The target is ribose-phosphate diphosphokinase from Ecdysozoa, possibly a single domain of it, and the binder is a 122-residue nanobody.

Target sequence: GFFDIPVDNLYAEPAVLKWIKENIPEWRNSIIVSPDAGGAKRVTSIADRLNVEFALIHKERKKANEVSSMVLVGDVKDRVAILVDDMADTCGTICHAAEKLMDAGATKVYAILTHGIFSGPAISRINNACFEAVVVTNTIPQDGHMRDCPKIQINMEHFLSIG

Starting nanobody: QVQLQESGGGLVQAGGSLRLSCAAAGRTSGIIMVGWFRQAPGKEREFVGTMLWRSGSTYYADSVKGRFIISRDNAKNTVYLQMNSLKPEDTAVYYCAALSMDGDTNEPYDYWGQGTQVTVSS

Structure prediction before any mutation:
Amino acid sequence: GFFDIPVDNLYAEPAVLKWIKENIPEWRNSIIVSPDAGGAKRVTSIADRLNVEFALIHKERKKANEVSSMVLVGDVKDRVAILVDDMADTCGTICHAAEKLMDAGATKVYAILTHGIFSGPAISRINNACFEAVVVTNTIPQDGHMRDCPKIQINMEHFLSIG
Amino acid sequence: QVQLQESGGGLVQAGGSLRLSCAAAGRTSGIIMVGWFRQAPGKEREFVGTMLWRSGSTYYADSVKGRFIISRDNAKNTVYLQMNSLKPEDTAVYYCAALSMDGDTNEPYDYWGQGTQVTVSS
Repeated sequence: GFFDIPVDNLYAEPAVLKWIKENIPEWRNSIIVSPDAGGAKRVTSIADRLNVEFALIHKERKKANEVSSMVLVGDVKDRVAILVDDMADTCGTICHAAEKLMDAGATKVYAILTHGIFSGPAISRINNACFEAVVVTNTIPQDGHMRDCPKIQINMEHFLSIG
Repeated sequence: QVQLQESGGGLVQAGGSLRLSCAAAGRTSGIIMVGWFRQAPGKEREFVGTMLWRSGSTYYADSVKGRFIISRDNAKNTVYLQMNSLKPEDTAVYYCAALSMDGDTNEPYDYWGQGTQVTVSS
């Protein structure tokens, strides 16, 4: 069926903050990470509310037909990295982002997403990636995904607080 | 609104140095990051480097890393691009761009300057 979910990331922010504080014991030693420059406002707002720093993963285009590389701006060493994004479909980007964060010295990586579409190779990619958890909201049914991927969790606070 | 104005461009010989300025005016308190871009004739706009405003953390494209330095003047709302060891392939119009909390973003940057020409001769 058709599921039109009018959830704005700004409306989800309190649920994200609550989930982080309740489920990540070392959240005061975290850094909020956007997997692209487009999400910088969202992660800055969350980082400000938690009184932690933020970082950005930036795509570098070297030549017209060259594959883009992902580059981290910000210092994640010895911190818990929390990727925040509005959507993931096949999950190549967020899984590559998690790898970059671990390589840069993050101690754990979480992903918090509004829309977990998780099509194609997504579940396989998440299962093989270095996520502590991948947290999604109630935008798309997740029962099958959760059966096939124990890392996927639902943020029930967001589901209950959508007015 | 944020208004950006680049300056400091010009003609320079290969191996030389040039410092570009990006002066920000208007509602500057919400600036999240400032990036530098360049565009040579007939080419797509190319990323040069960026600075996260809060932390001062920087990142540079491989083509300029080690030669270009982004900095800012806290008192003047001005971001600089120090360009050293210039090469003819650095010839381009250079733009600064800002992402701000008060901008309407479907794009990575909300505000763009008009650009300043840098020409590096052999």

The site spans a target helix carrying A37, G38, A40, K41, T44 and D48, strands bearing F54, L56, H58, E60, V71 and V73, and a loop running from R61 to N65. Numbering is sequential along each chain, with no antibody scheme applied. Every structure here, and every gain, loss or tie, is a computational estimate rather than a measurement. Each mutant is compared with the working design, the best one so far.

## Positions 52 and 57

What happens when CDR2 takes L to A at position 52 and S to L at position 57? The mutant is a poorer predicted binder, with no reliable pose. The binder's L52 rests against the target's F54 and V73, while S57 only grazes V73 and G74. Alanine probably covers too little of this hydrophobic patch, though the bulkier residue at 57 could also be responsible.

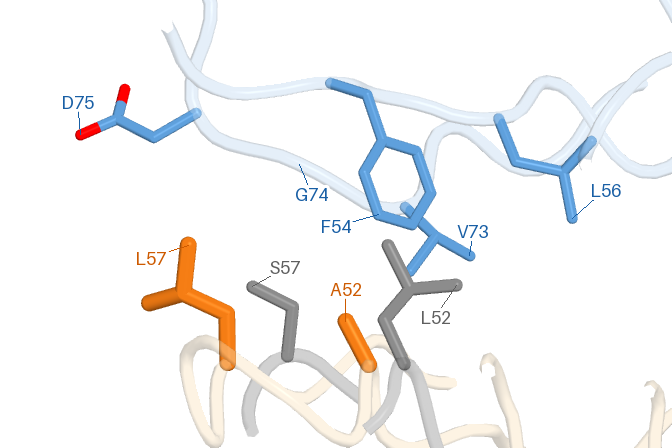
L to A at 52 and S to L at 57 near target F54, L56 and V73, with old side chains gray, new ones orange and target residues blue. Only one of the repeated predictions is pictured each time, with dashes for its possible hydrogen bonds; the description keeps to bonds found in a majority of the models.

## Positions 100 and 101

How does CDR3 respond to S to D at position 100 and M to Y at position 101? The predicted effect is negative, and the binder's placement becomes uncertain. In the working design, the backbone of S100 hydrogen-bonds to the target's K41, and M101 lies against K41 and T44. Either a new charge or a rigid ring might disturb that fit.

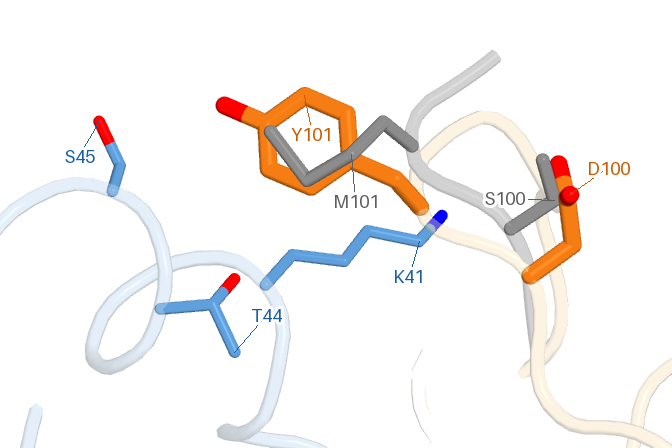
S to D at 100 and M to Y at 101 beside target K41, T44 and S45.

## Positions 32 and 110

What about I to L at position 32, in CDR1, with D to H at position 110, in CDR3? The pair is predicted to stabilize the complex, and both changes enter the working design. Where I32 touches the target's K41 and F54, L32 settles on A40. H110 gives up the aspartate's salt bridge to K41 and finds no lasting partner.

Elsewhere, the binder's F47 and R54 gain packing on the target's E60 and F54 respectively, while L99 loses K41. Better seating may outweigh the lost bridge, but neither change can be credited alone.

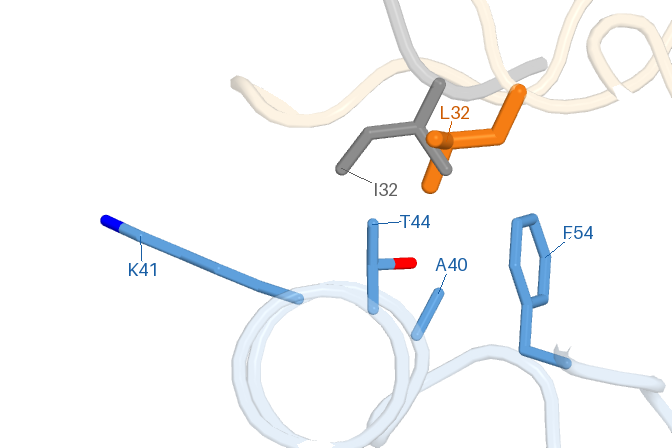
I to L at 32 among target A40, K41, T44 and F54.

## Positions 50 and 106

Where do T to A at position 50 and N to L at position 106 lead? They give a much poorer predicted binder that cannot be placed with confidence. T50, in CDR2, packs against the target's V73, and N106, in CDR3, just brushes G38. Trimming the threonine may leave a gap, or the leucine may sit badly near the helix.

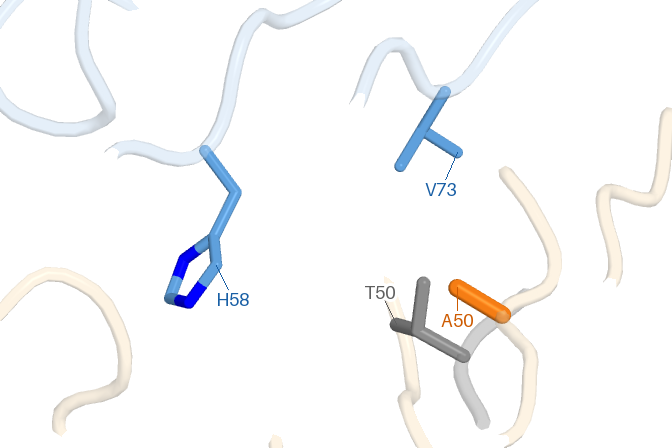
T to A at 50 near target H58 and V73.

## Positions 54 and 59

What follows from R to E at position 54 and Y to F at position 59, both in CDR2? Predicted binding is greatly diminished, and no dependable pose emerges. The binder's R54 forms a salt bridge with the target's D48, hydrogen-bonds to the V52 backbone and leans on F54. Glutamate would face D48 with a like charge. The binder's Y59, which packs on V71, loses only its hydroxyl, so the charge reversal is the likelier cause.

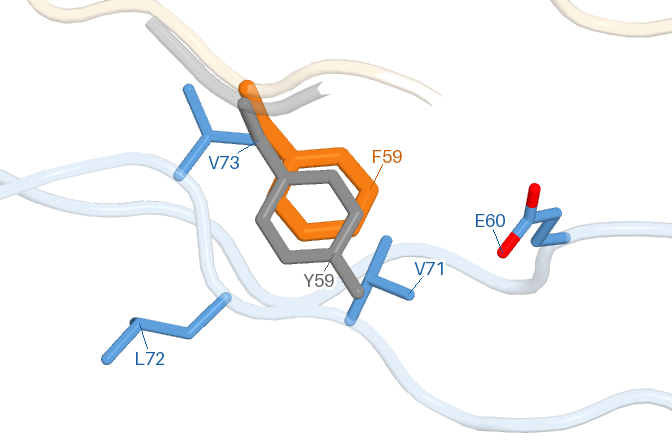
Y to F at 59 beside target E60, V71, L72 and V73.

## Position 54 alone

What does R to N at position 54 do by itself? It is predicted to destabilize the complex severely, leaving the pose unresolved. Asparagine can donate hydrogen bonds, but it lacks the charge to pair with the target's D48 and has less chain to lay against F54. This single change suggests that arginine's charge and reach anchor CDR2.

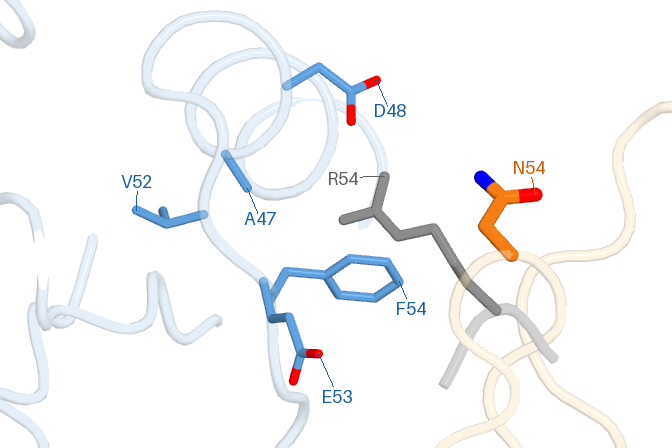
R to N at 54 facing target D48, V52, E53 and F54.

## Position 55

And next door, S to N at position 55? This mutant is inferior by the score, with no trustworthy pose. The binder's S55 makes only glancing contact with the target's E53, which does not explain the loss.

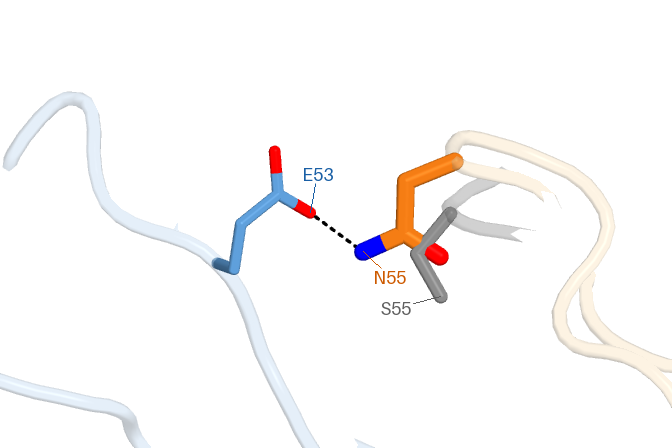
S to N at 55 next to target E53.

## Positions 105 and 106

How does CDR3 fare with T to S at position 105 and N to G at position 106? The predicted effect is negative. T105 skims the target's A37 and G38, and N106 skims G38, while neither smaller replacement holds a contact. So little is lost at the interface that added loop flexibility may be part of the reason.

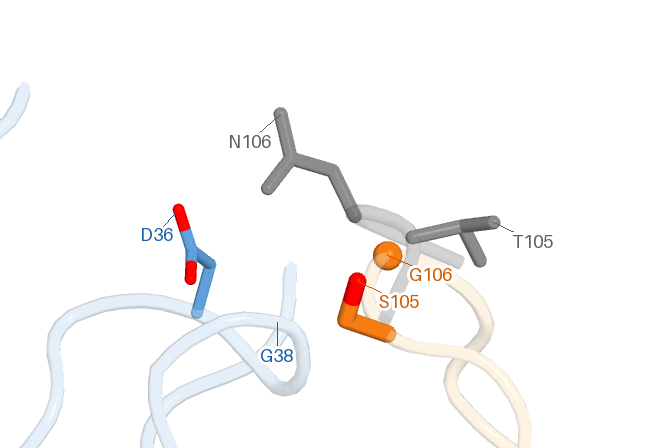
T to S at 105 and N to G at 106 near target D36 and G38.

## Back to 54 and 59

What comes of R to W at position 54 and Y to I at position 59? The result is far inferior by the score, and its orientation is in doubt. Tryptophan offers a broad surface to the target's F54 but cannot form the salt bridge to D48, and isoleucine replaces the ring resting on V71. Losing arginine is costly even alone, so this says little about position 59.

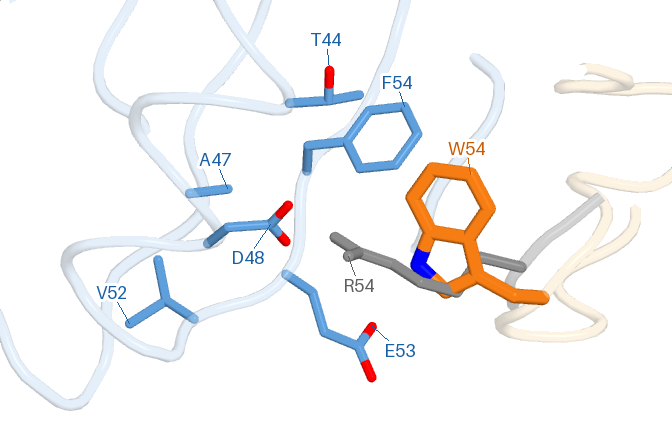
R to W at 54 among target T44, D48, V52 and F54.

## Positions 52 and 109

What is the effect of L to I at position 52 with Y to H at position 109? The pair is predicted to diminish binding sharply, and no convincing pose remains. Isoleucine keeps leucine's size but branches nearer the backbone, which may spoil the fit on the target's F54 and V73. Y109, in CDR3, has only a faint contact with H58, though its replacement may contribute.

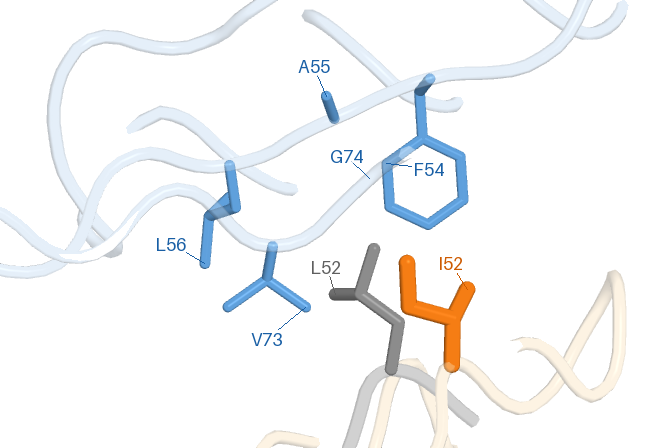
L to I at 52 against target F54, L56 and V73.

## Position 108

What does P to W at position 108, in CDR3, bring? It is predicted to boost binding greatly, and it joins the working design. Proline at this stage packs only on the target's H58, whereas tryptophan spreads over D36, A37, L56, I57 and H58. The binder's neighboring Y109 also comes to rest on H58. The large ring plausibly fills space between helix and strand that proline leaves open.

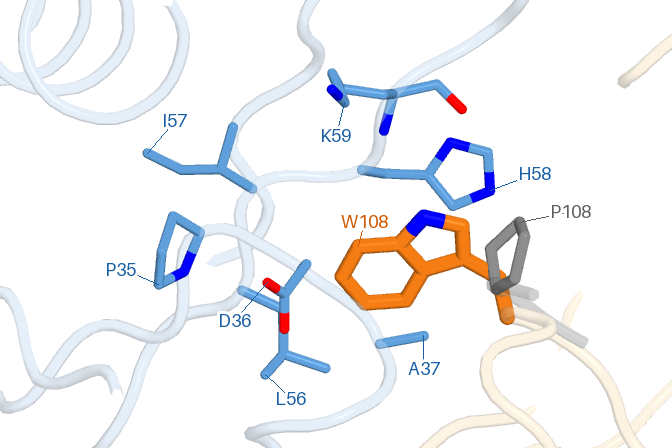
P to W at 108 among target D36, A37, L56, I57 and H58.

## Positions 105 and 108

What if T to H at position 105 accompanies W to E at position 108? The mutant is a better predicted binder, and both changes are kept. H105 packs on the target's G38, where threonine by now has no stable contact. E108 trades tryptophan's broad packing for a salt bridge with the target's R61.

The pose also shifts. The binder's L32 gains A37 and L56 but leaves T44, and framework E44 reaches N65. T50 loses V73, and M101 loses a backbone hydrogen bond to K41. The gain may come from this rearrangement as a whole.

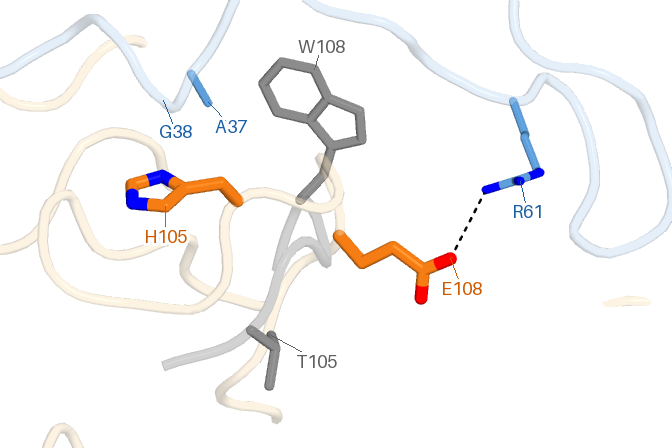
T to H at 105 and W to E at 108 with target A37, G38 and R61, the old binder laid onto the new pose.

## Positions 58 and 101

How do T to A at position 58, in CDR2, and M to Y at position 101 compare? Predicted binding is essentially unchanged, so the working design stays. Alanine grazes the target's V73 as threonine does, and tyrosine covers A40 and K41 like methionine. The binder's E46 loses its contact with K63, and D102 its salt bridge to K41. Tolerance of tyrosine here hints that D100 caused the earlier loss, although the pose has since moved.

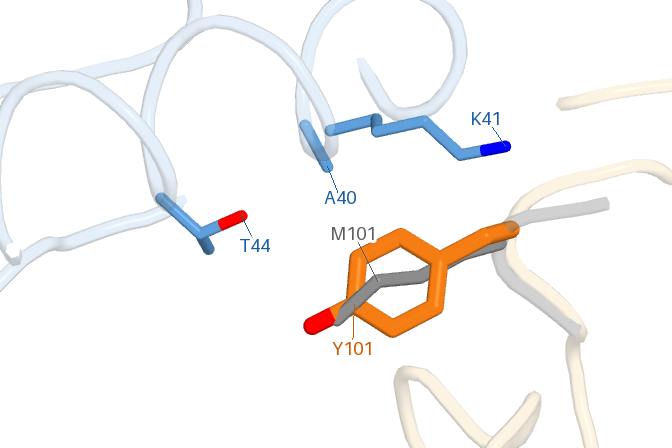
M to Y at 101 beside target A40, K41 and T44.

## Positions 59 and 109

What happens with Y to E at position 59 and Y to S at position 109? The predicted effect is strongly negative, with no settled pose. The binder's Y59 lies on the target's V71, and Y109 now hydrogen-bonds to E60. A charged glutamate is a poor partner for valine, and serine is probably too short to reach E60, so either could be responsible.

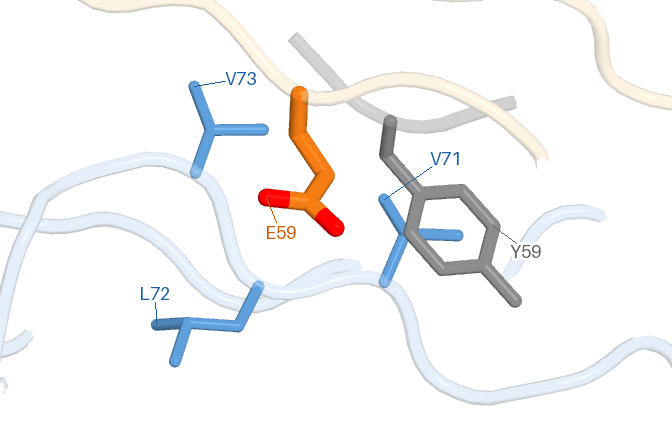
Y to E at 59 near target V71, L72 and V73.

## Positions 32 and 33

How does CDR1 take L to I at position 32 and M to I at position 33? These are predicted to destabilize the complex badly, and the binder has no clear placement. L32 nestles among the target's A37, A40, F54 and L56, while M33 covers L56 and H58. Two side chains branched close to the backbone may fit these surfaces poorly, though their effects cannot be separated.

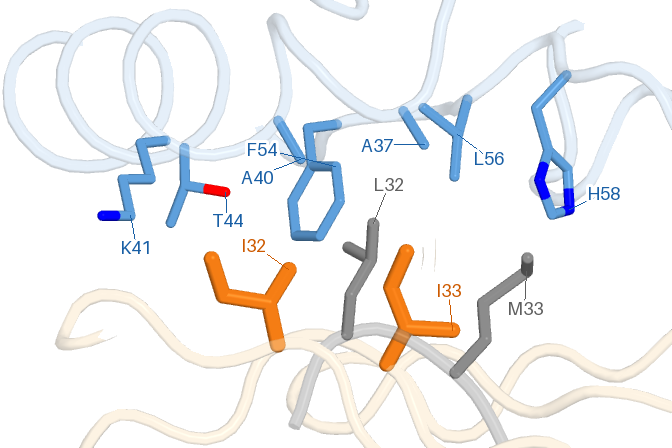
L to I at 32 and M to I at 33 against target A37, A40, F54, L56 and H58.

## What this target wants

The best design carries L32, H105, E108 and H110. It is a far better predicted binder than the starting nanobody, and its interface is modelled with confidence.

Final nanobody: QVQLQESGGGLVQAGGSLRLSCAAAGRTSGILMVGWFRQAPGKEREFVGTMLWRSGSTYYADSVKGRFIISRDNAKNTVYLQMNSLKPEDTAVYYCAALSMDGDHNEEYHYWGQGTQVTVSS

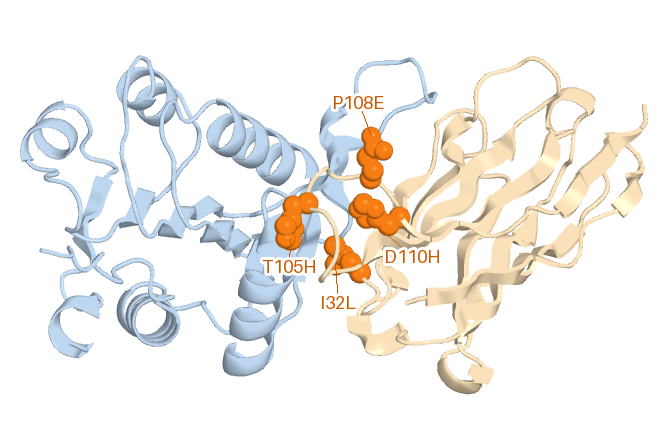
The final complex, with the target pale blue, the binder pale orange and side chains that differ from the start as orange spheres.

The predictions favor a hydrophobic center, with the binder's L32, M33, L52 and Y59 covering the target's A37, A40, F54, L56, H58, V71 and V73. Evidence for these positions comes from paired changes, and it argues for caution with isoleucine at 32, 33 and 52, alanine at 52, and any replacement of Y59.

Around that center, they favor complementary charges: the binder's R54 with D48, D102 with K41 and E108 with R61. R54 has the clearest support, and neutral or acidic substitutes are best avoided. Its neighbor 55 does better as serine than asparagine.

In CDR3, position 108 can offer either a large ring between helix and strand or, alongside H105 in the shifted pose, an acid for the target's R61. Y109 supplies a hydrogen bond to E60, and framework residues 44 to 47 lie along the target's K62 to N65. Position 101 appears to accept methionine or tyrosine, while shrinking 105 and 106 together is disfavored.